A binder for this site on the Clan AA aspartic protease of a Chloroflexota bacterium had to meet two kinds of chemistry at once. Strands presented nonpolar side chains, which gain from burial, while the neighboring loops presented carboxylates and exposed backbone, which are costly to strip of water unless they find new partners.

The target sequence: MLTGRINNLQARVTVEILDSNGQSNPIEVLLDTGFDGQLSLPVFVVRQFNLGRGILRFGELADGTQVQFMSYRATVLWDGQRRQVEVIESGNDPLLGMELLLGSRVTLEVRDGGPVTITPLP

The starting binder, a nanobody: EVQLQASGGGLVQAGGSLRLSCAASRSIYAFLITGWYRQAPGKQRELVASISLLGITNYPDSVKGRFAISRDNAENTVYLQMNSLKPEDTAVYYCNTASFRGRNFWGQGTQVTVSS

Predicted structure:
Amino acid sequence: MLTGRINNLQARVTVEILDSNGQSNPIEVLLDTGFDGQLSLPVFVVRQFNLGRGILRFGELADGTQVQFMSYRATVLWDGQRRQVEVIESGNDPLLGMELLLGSRVTLEVRDGGPVTITPLP
Amino acid sequence: EVQLQASGGGLVQAGGSLRLSCAASRSIYAFLITGWYRQAPGKQRELVASISLLGITNYPDSVKGRFAISRDNAENTVYLQMNSLKPEDTAVYYCNTASFRGRNFWGQGTQVTVSS
């Protein structure tokens, strides 16, 4: 089970990410149903955790114009188990996306300080 | 689905400036890349600016040095600052965003008219 709280009308949960030394590092991430990837982290966090060699990826605009971005492999603790995830390097706050939430029930009590929980679907 | 709304168009004299906004119906800072396009009557739609997750920008030569794209994550909005406008910049301007998994979303357009 992952847990978090509603604050300033945003659902934030704590995710534990393993660094290159195998040490667990808690980080708050914004639960964002509009993000269709797994995990997005700021550049400085990616470097601080030393997530290893990045992989250059290409995105495509509607006219076929290609743009570059970096992704990384990382390990998170998800429901008490190690799970390998793809991290997109960004200039924004950390995000938790729908691809990582796949197979989960997300429960929110939308009020200031309201709980957020993420549990597996049966 | 996210909906994008481009706004801020209008009539401006040549040499003037306009600032367009692309606001999302929901958070847009999770998108991989945002682009501004324009289409003049009888012409094909063309890219005029793009900005990536890391803030890397690109412009075609026709607008380089005159147009600037920027992002305000707190407002979930991407802007296009258009300076030194010319009559040939007259067009309907659209924004587009692409997700990490390659889905594309278009905004409704906003008219920019530059008089000589």

No binding was measured, and all structures and outcomes came from a predictive model. Residues were numbered sequentially along each chain, without an antibody numbering scheme. Each step placed mutations in the best binder so far, called the template.

In step 1, Leu53 to Ser in CDR2 and Asn104 to His in CDR3 were predicted to strengthen binding greatly. Leu53 had rested on target Ser90, which the serine only grazed. Histidine exchanged a hydrogen bond to the backbone of target Ala62 for one to that of Glu60 and lay against Leu61 and Ala62, while the binder's framework Tyr37 took up the Ala62 backbone. Fuller pairing of this stretch may have helped, though neither mutation was tested alone. Both entered the template.

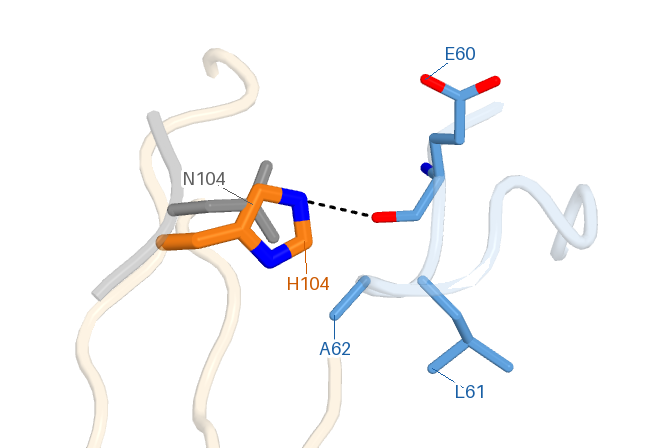
Asn104 to His beside target Glu60, Leu61 and Ala62, with the old side chain gray, the new one orange and target residues blue. In every panel, a dashed line is a polar contact in that particular model; the description keeps to bonds found in a majority of the models.

Applied to this template, Arg26 to His and Ser27 to Arg in CDR1, with Ser99 to Ile in CDR3, were predicted to be highly detrimental. Arg26 had formed a salt bridge with target Asp32 and a hydrogen bond to Thr33, and Ser99 had bonded to target Asp36, as an isoleucine side chain cannot. The variant could not be placed reliably, so these losses were only a plausible cause.

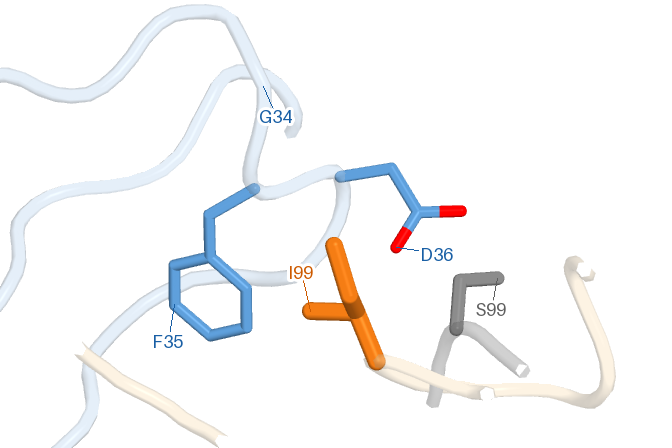
Ser99 to Ile beside target Gly34, Phe35 and Asp36.

Step 3 evaluated Leu32 to Trp in CDR1 and Asn96 to Gly in CDR3, giving far weaker modelled binding. No dependable complex emerged. Leu32 had fitted against target Gly59, Val67 and Phe69, where an indole may have been too large, although glycine at the peripheral position 96 could also have loosened CDR3.

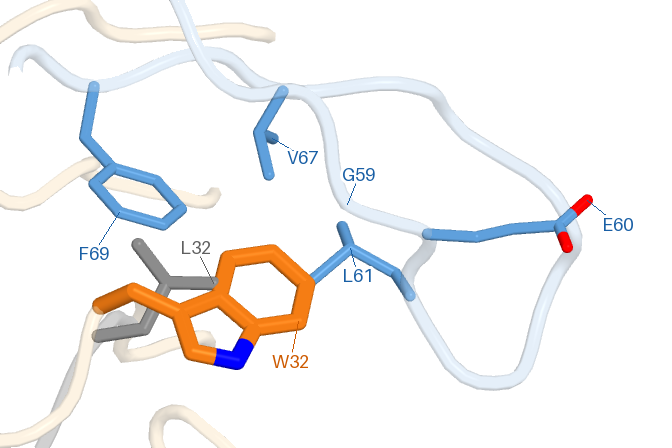
Leu32 to Trp beside target Gly59, Val67 and Phe69.

With Tyr29 to Trp in CDR1 and Phe100 to Val in CDR3, the predicted hold on the target loosened sharply. Tryptophan gave up the tyrosine's contacts with target Asn92, Asp93 and Leu95. Phe100 had spanned target Phe35, Phe69 and Ile88, of which the shorter valine reached only Phe35. The binder shifted, and its Arg26 lost the bond to target Thr33.

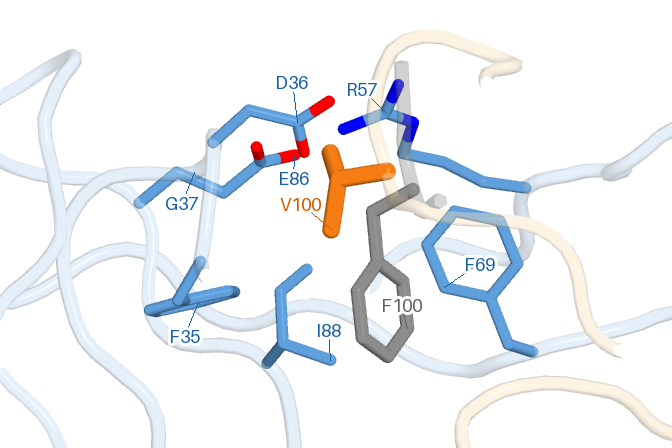
Phe100 to Val beside target Phe35, Gly37, Phe69 and Ile88.

In step 5, Ser53 to Lys and Ser99 to Arg were predicted to weaken binding severely. Cations might have seemed suited to an acidic site, yet the model found no convincing arrangement. Long side chains perhaps lacked room where the serines had approached target Ser90 and bonded to Asp36.

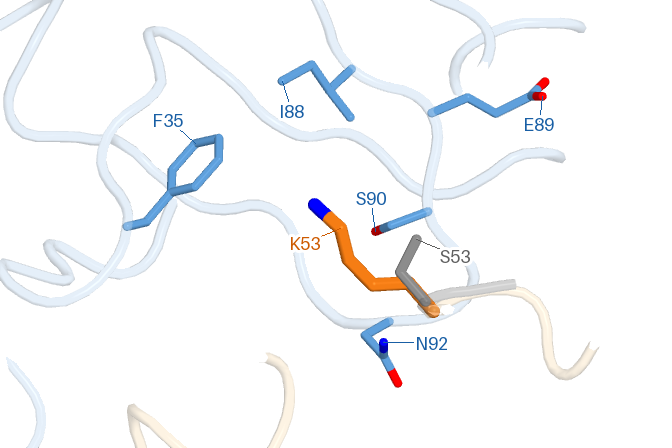
Ser53 to Lys, laid onto the template's pose, beside target Glu89, Ser90 and Asn92.

Arg26 to Val, together with Arg101 to His in CDR3, was predicted to be detrimental to binding. Valine lost the polar links to target Asp32 and Thr33. Histidine stayed on target Asp36 but replaced the salt bridge to Glu99 with a hydrogen bond. Both mutations thus removed a charge pair, and either could have carried the cost.

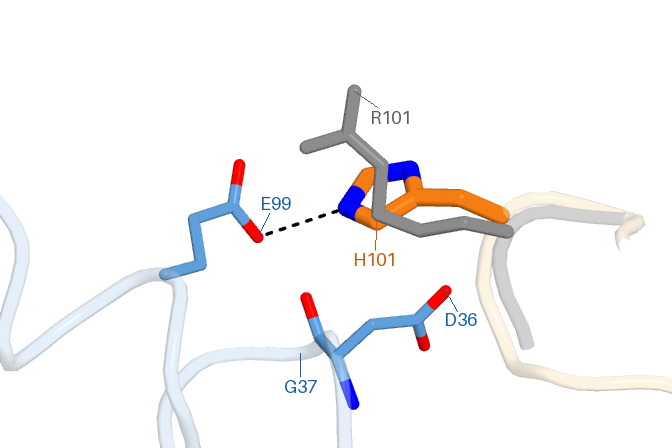
Arg101 to His beside target Asp36, Gly37 and Glu99.

Step 7 evaluated Ile33 to Ala in CDR1 and Phe100 to Tyr, and this binder was expected to bind more strongly than the template. Tyrosine kept an aromatic ring against target Phe35, Phe69 and Ile88, and its backbone bonded to Asp36. Alanine largely withdrew from target Leu61 and Val67, while the binder's framework Leu47 settled onto target Leu61 and Asp63, possibly because the smaller residue allowed a closer approach. Both mutations were kept.

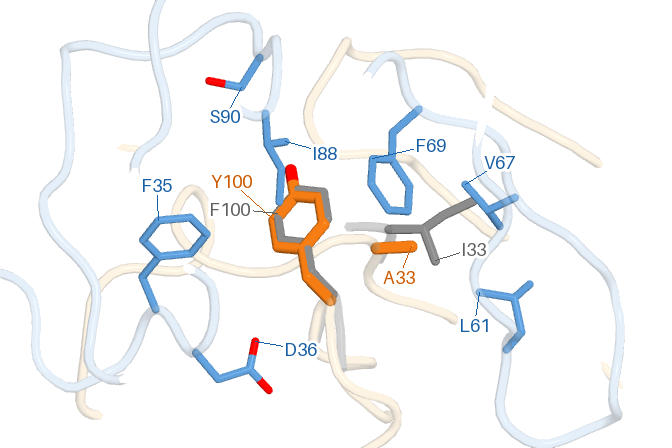
Phe100 to Tyr and Ile33 to Ala among target Phe35, Leu61, Val67, Phe69 and Ile88.

With Ser27 to Tyr and Ala30 to Met in CDR1, the computed hold loosened. Tyrosine gained a hydrogen bond to target Gln10 and contact with Leu30, whereas methionine lay on target Gly34 instead of Phe35. The added contacts did not explain the decline, though position 30 may have had little room for bulk.

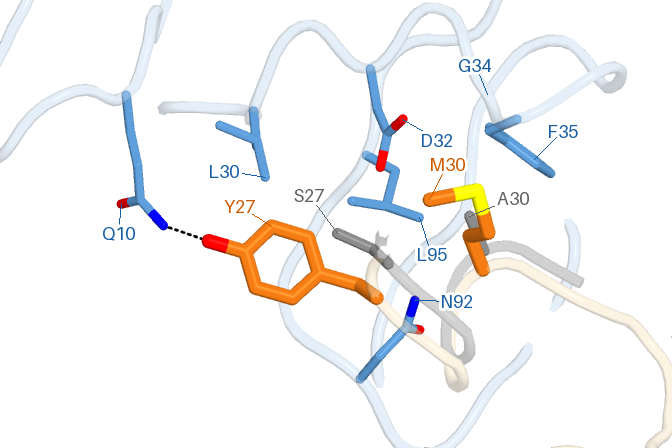
Ala30 to Met and Ser27 to Tyr near target Gln10, Leu30, Gly34 and Phe35.

In step 9, Ser52 to Tyr in CDR2 and Asn96 to Lys were predicted to weaken binding greatly. The original residues had only brushed target Val67 and Ala62, respectively, and the variant had no trustworthy placement. Crowding or a buried charge was a possible cause, since light contact need not mean spare room.

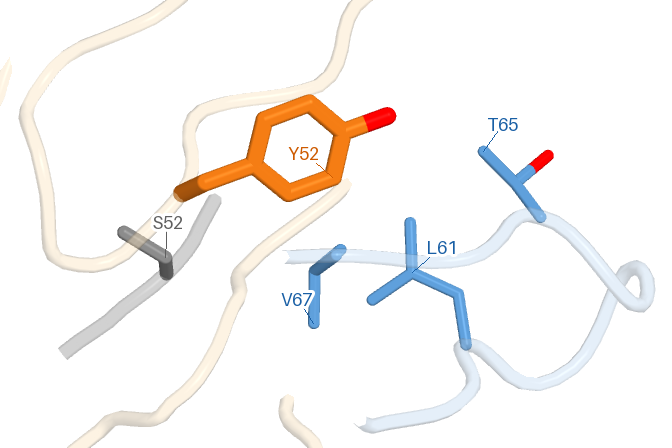
Ser52 to Tyr beside target Leu61, Thr65 and Val67.

Applied together, Tyr29 to Ala and Arg101 to Ser were predicted to be roughly neutral, and were not retained. Alanine lost target Leu95 but preserved the backbone hydrogen bond to Asn92. Serine traded salt bridges with target Glu86 and Glu99 for a hydrogen bond to Asp36. New bonds from binder Ser53 and Arg71 to target Gly91 and Asn92 may have compensated.

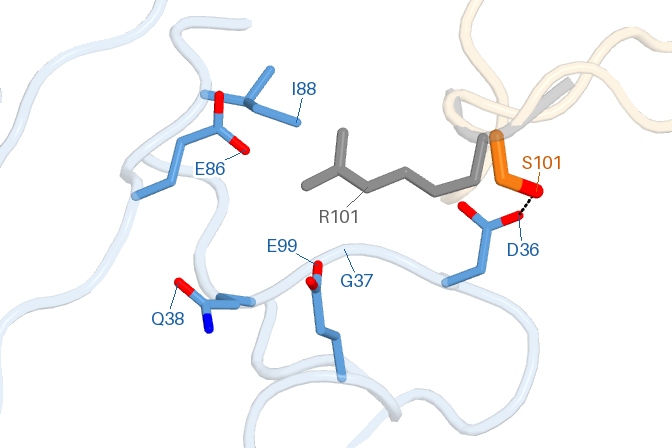
Arg101 to Ser beside target Asp36, Glu86 and Glu99.

Step 11 evaluated Arg26 to Ser and Leu32 to Tyr, giving weaker predicted binding than the template. Serine bonded to target Asp32 but released Thr33 and Gly34. Tyrosine kept the leucine's partners and added a bond to the backbone of target Glu60. The contacts alone did not show which mutation was costly.

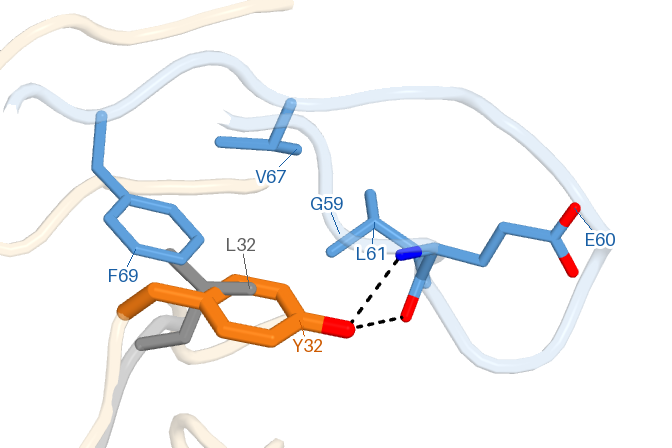
Leu32 to Tyr beside target Gly59, Glu60, Val67 and Phe69.

With Ser53 to Arg and Tyr100 to Leu, the modelled hold slackened. Arginine reached target Ile88 and bonded to Ser40 and the Glu89 backbone. Leucine retained target Phe69 and Ile88 but lost Phe35, suggesting that an aliphatic side chain covered this cluster less well than a ring.

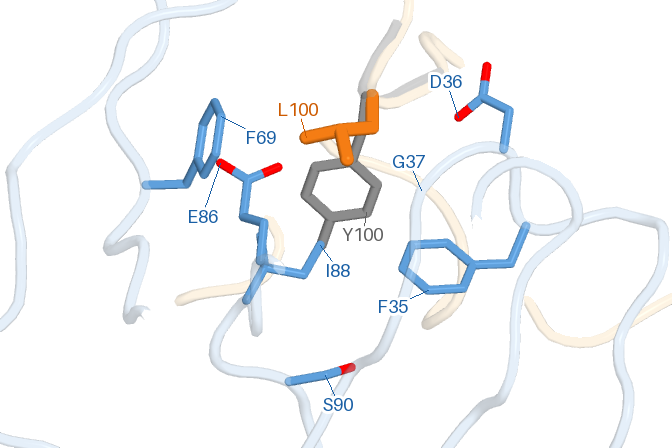
Tyr100 to Leu beside target Phe35, Phe69 and Ile88.

In step 13, Tyr100 to Ser and Arg103 to Leu, both in CDR3, were predicted to weaken binding drastically. The binder's position became uncertain. Arg103 had scarcely met target Asp36, so removal of the ring from the nonpolar cluster was the likelier cause.

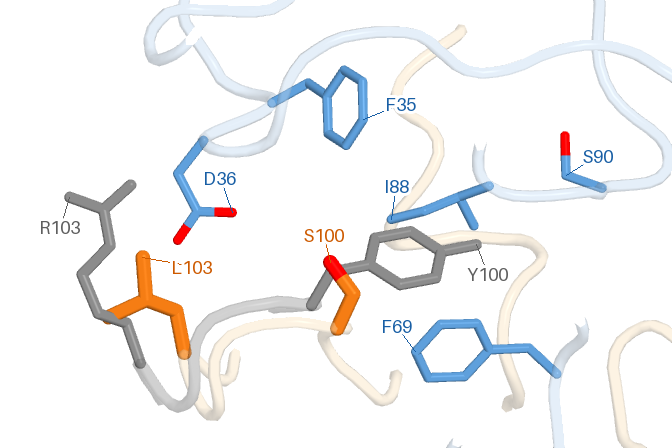
Tyr100 to Ser and Arg103 to Leu near target Phe35, Asp36, Phe69 and Ile88.

Leu32 to Arg with Arg101 to Lys was predicted to be strongly detrimental. Lysine preserved the contacts with target Asp36 and Glu99 but lost the bridge to Glu86. Arg32 still lay against target Gly59, Val67 and Phe69, placing a charge on a surface with little to replace its water.

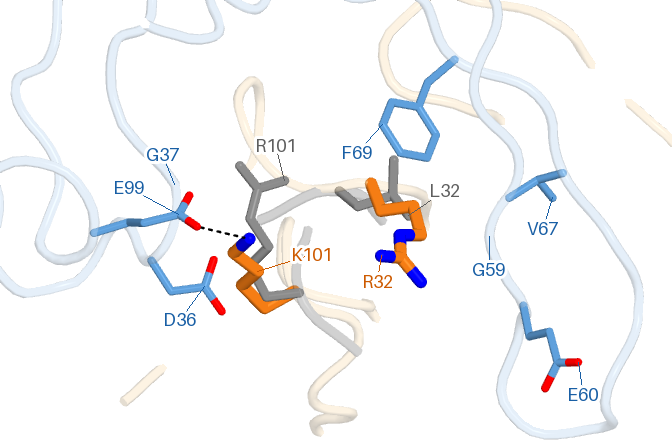
Arg101 to Lys and Leu32 to Arg near target Asp36, Val67, Phe69 and Glu99.

Step 15 evaluated Leu32 to Arg with Arg101 to Ser, and computed binding was far weaker than the template's. Arginine occupied the same nonpolar patch, and binder Leu54 again left target Ser90. Because Ser101 had been tolerated in step 10, albeit alongside a different mutation, the evidence pointed to Arg32.

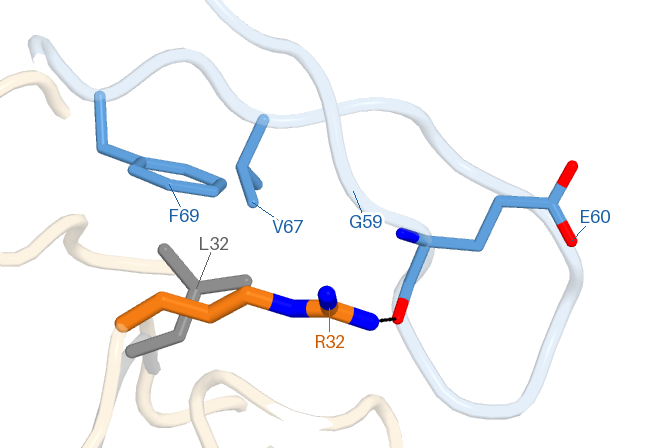
Leu32 to Arg beside target Gly59, Val67 and Phe69.

With Ala33 to Val, Ser52 to Ile and, in CDR3, Ala98 to Phe, the predicted hold loosened greatly. Valine regained target Leu61 and Val67, but isoleucine found no lasting partner. Phenylalanine lay on target Gly59 and Glu60 instead of Leu61, while binder Leu32 lost its contact with that glycine, as though the added bulk had displaced it.

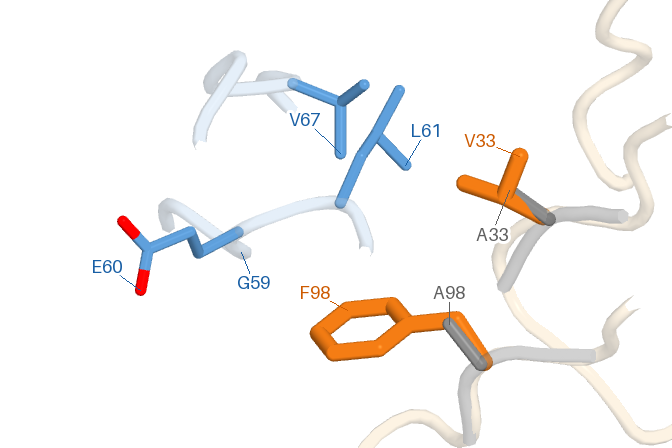
Ala98 to Phe and Ala33 to Val near target Gly59, Glu60, Leu61 and Val67.

In step 17, Tyr29 to His and Arg103 to Gln were predicted to leave binding essentially unchanged, and the template stood. Histidine lost target Leu95 but kept the bond to Asn92, which came from the binder's backbone and needed no tyrosine. Position 103 remained at the fringe of target Asp36.

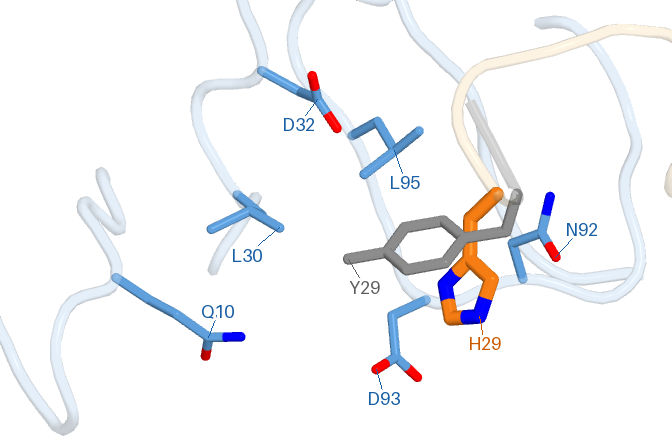
Tyr29 to His beside target Asn92, Asp93 and Leu95.

Applied to CDR1, Ala30 to Gly and Phe31 to Tyr were predicted to be beneficial. Glycine gave up close contact with target Phe35, while tyrosine settled against Gly34, which the phenylalanine had only skimmed. Removing the methyl group may have let the loop reseat, though the contacts gave no clear account of the gain. Both mutations joined the template.

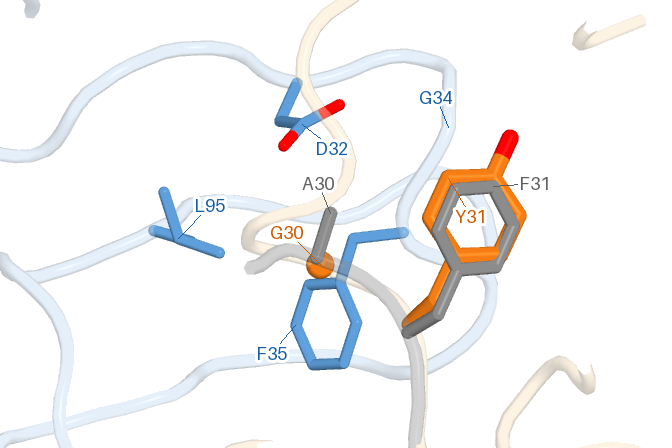
Ala30 to Gly and Phe31 to Tyr near target Asp32, Gly34 and Phe35.

Step 19 evaluated Ile28 to Leu in CDR1, Tyr29 to Ala and Ser52 to Thr, giving stronger predicted binding than the template. Position 28 made no stable contact before or after, and alanine maintained the backbone bond to target Asn92. Threonine, larger than serine by a methyl group, rested on target Val67, and binder Tyr31 gained a hydrogen bond to the backbone of target Gly34. Either contact could have contributed, and all three mutations were kept.

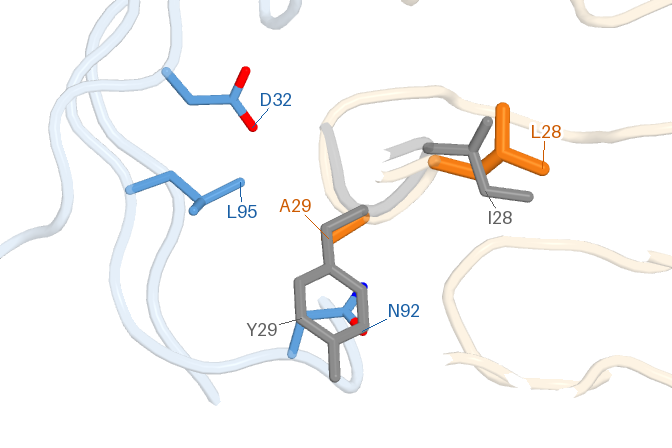
Tyr29 to Ala and Ile28 to Leu near target Asp32, Asn92 and Leu95.

This design was the best overall, combining the mutations of steps 1, 7, 18 and 19, and was predicted to bind far better than the starting nanobody.

Its sequence: EVQLQASGGGLVQAGGSLRLSCAASRSLAGYLATGWYRQAPGKQRELVASITSLGITNYPDSVKGRFAISRDNAENTVYLQMNSLKPEDTAVYYCNTASYRGRHFWGQGTQVTVSS

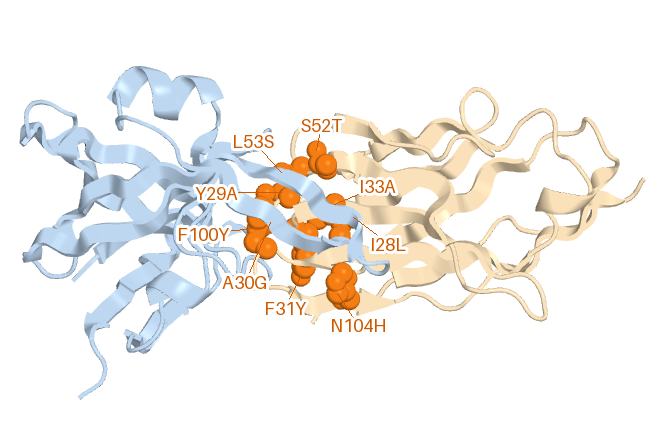
The final complex, with the target pale blue, the binder pale orange and side chains that differ from the start as orange spheres.

The predictions favored a binder that covered the target's nonpolar patches with closely fitting side chains: an aromatic ring at position 100 across target Phe35, Phe69 and Ile88, and leucine at 32 against target Gly59, Val67 and Phe69. Polar partners surrounded these anchors. Binder Arg26 met target Asp32 and Thr33, Ser99 met target Asp36, and Arg101 bridged target Glu86 and Glu99, although serine could replace it in one setting. Binder His104, Tyr37 and Tyr31 bonded to exposed target backbone.

Small residues were favored at binder positions 30, 33, 52 and 53, and alanine sufficed at 29, where the backbone made the hydrogen bond. The predictions disfavored charge or extra bulk at 32, loss of the ring at 100, replacement of Arg26, and large side chains at 52, 53, 98 and 99, even where these made new contacts. Because every step combined mutations, each preference for a single position remained an inference.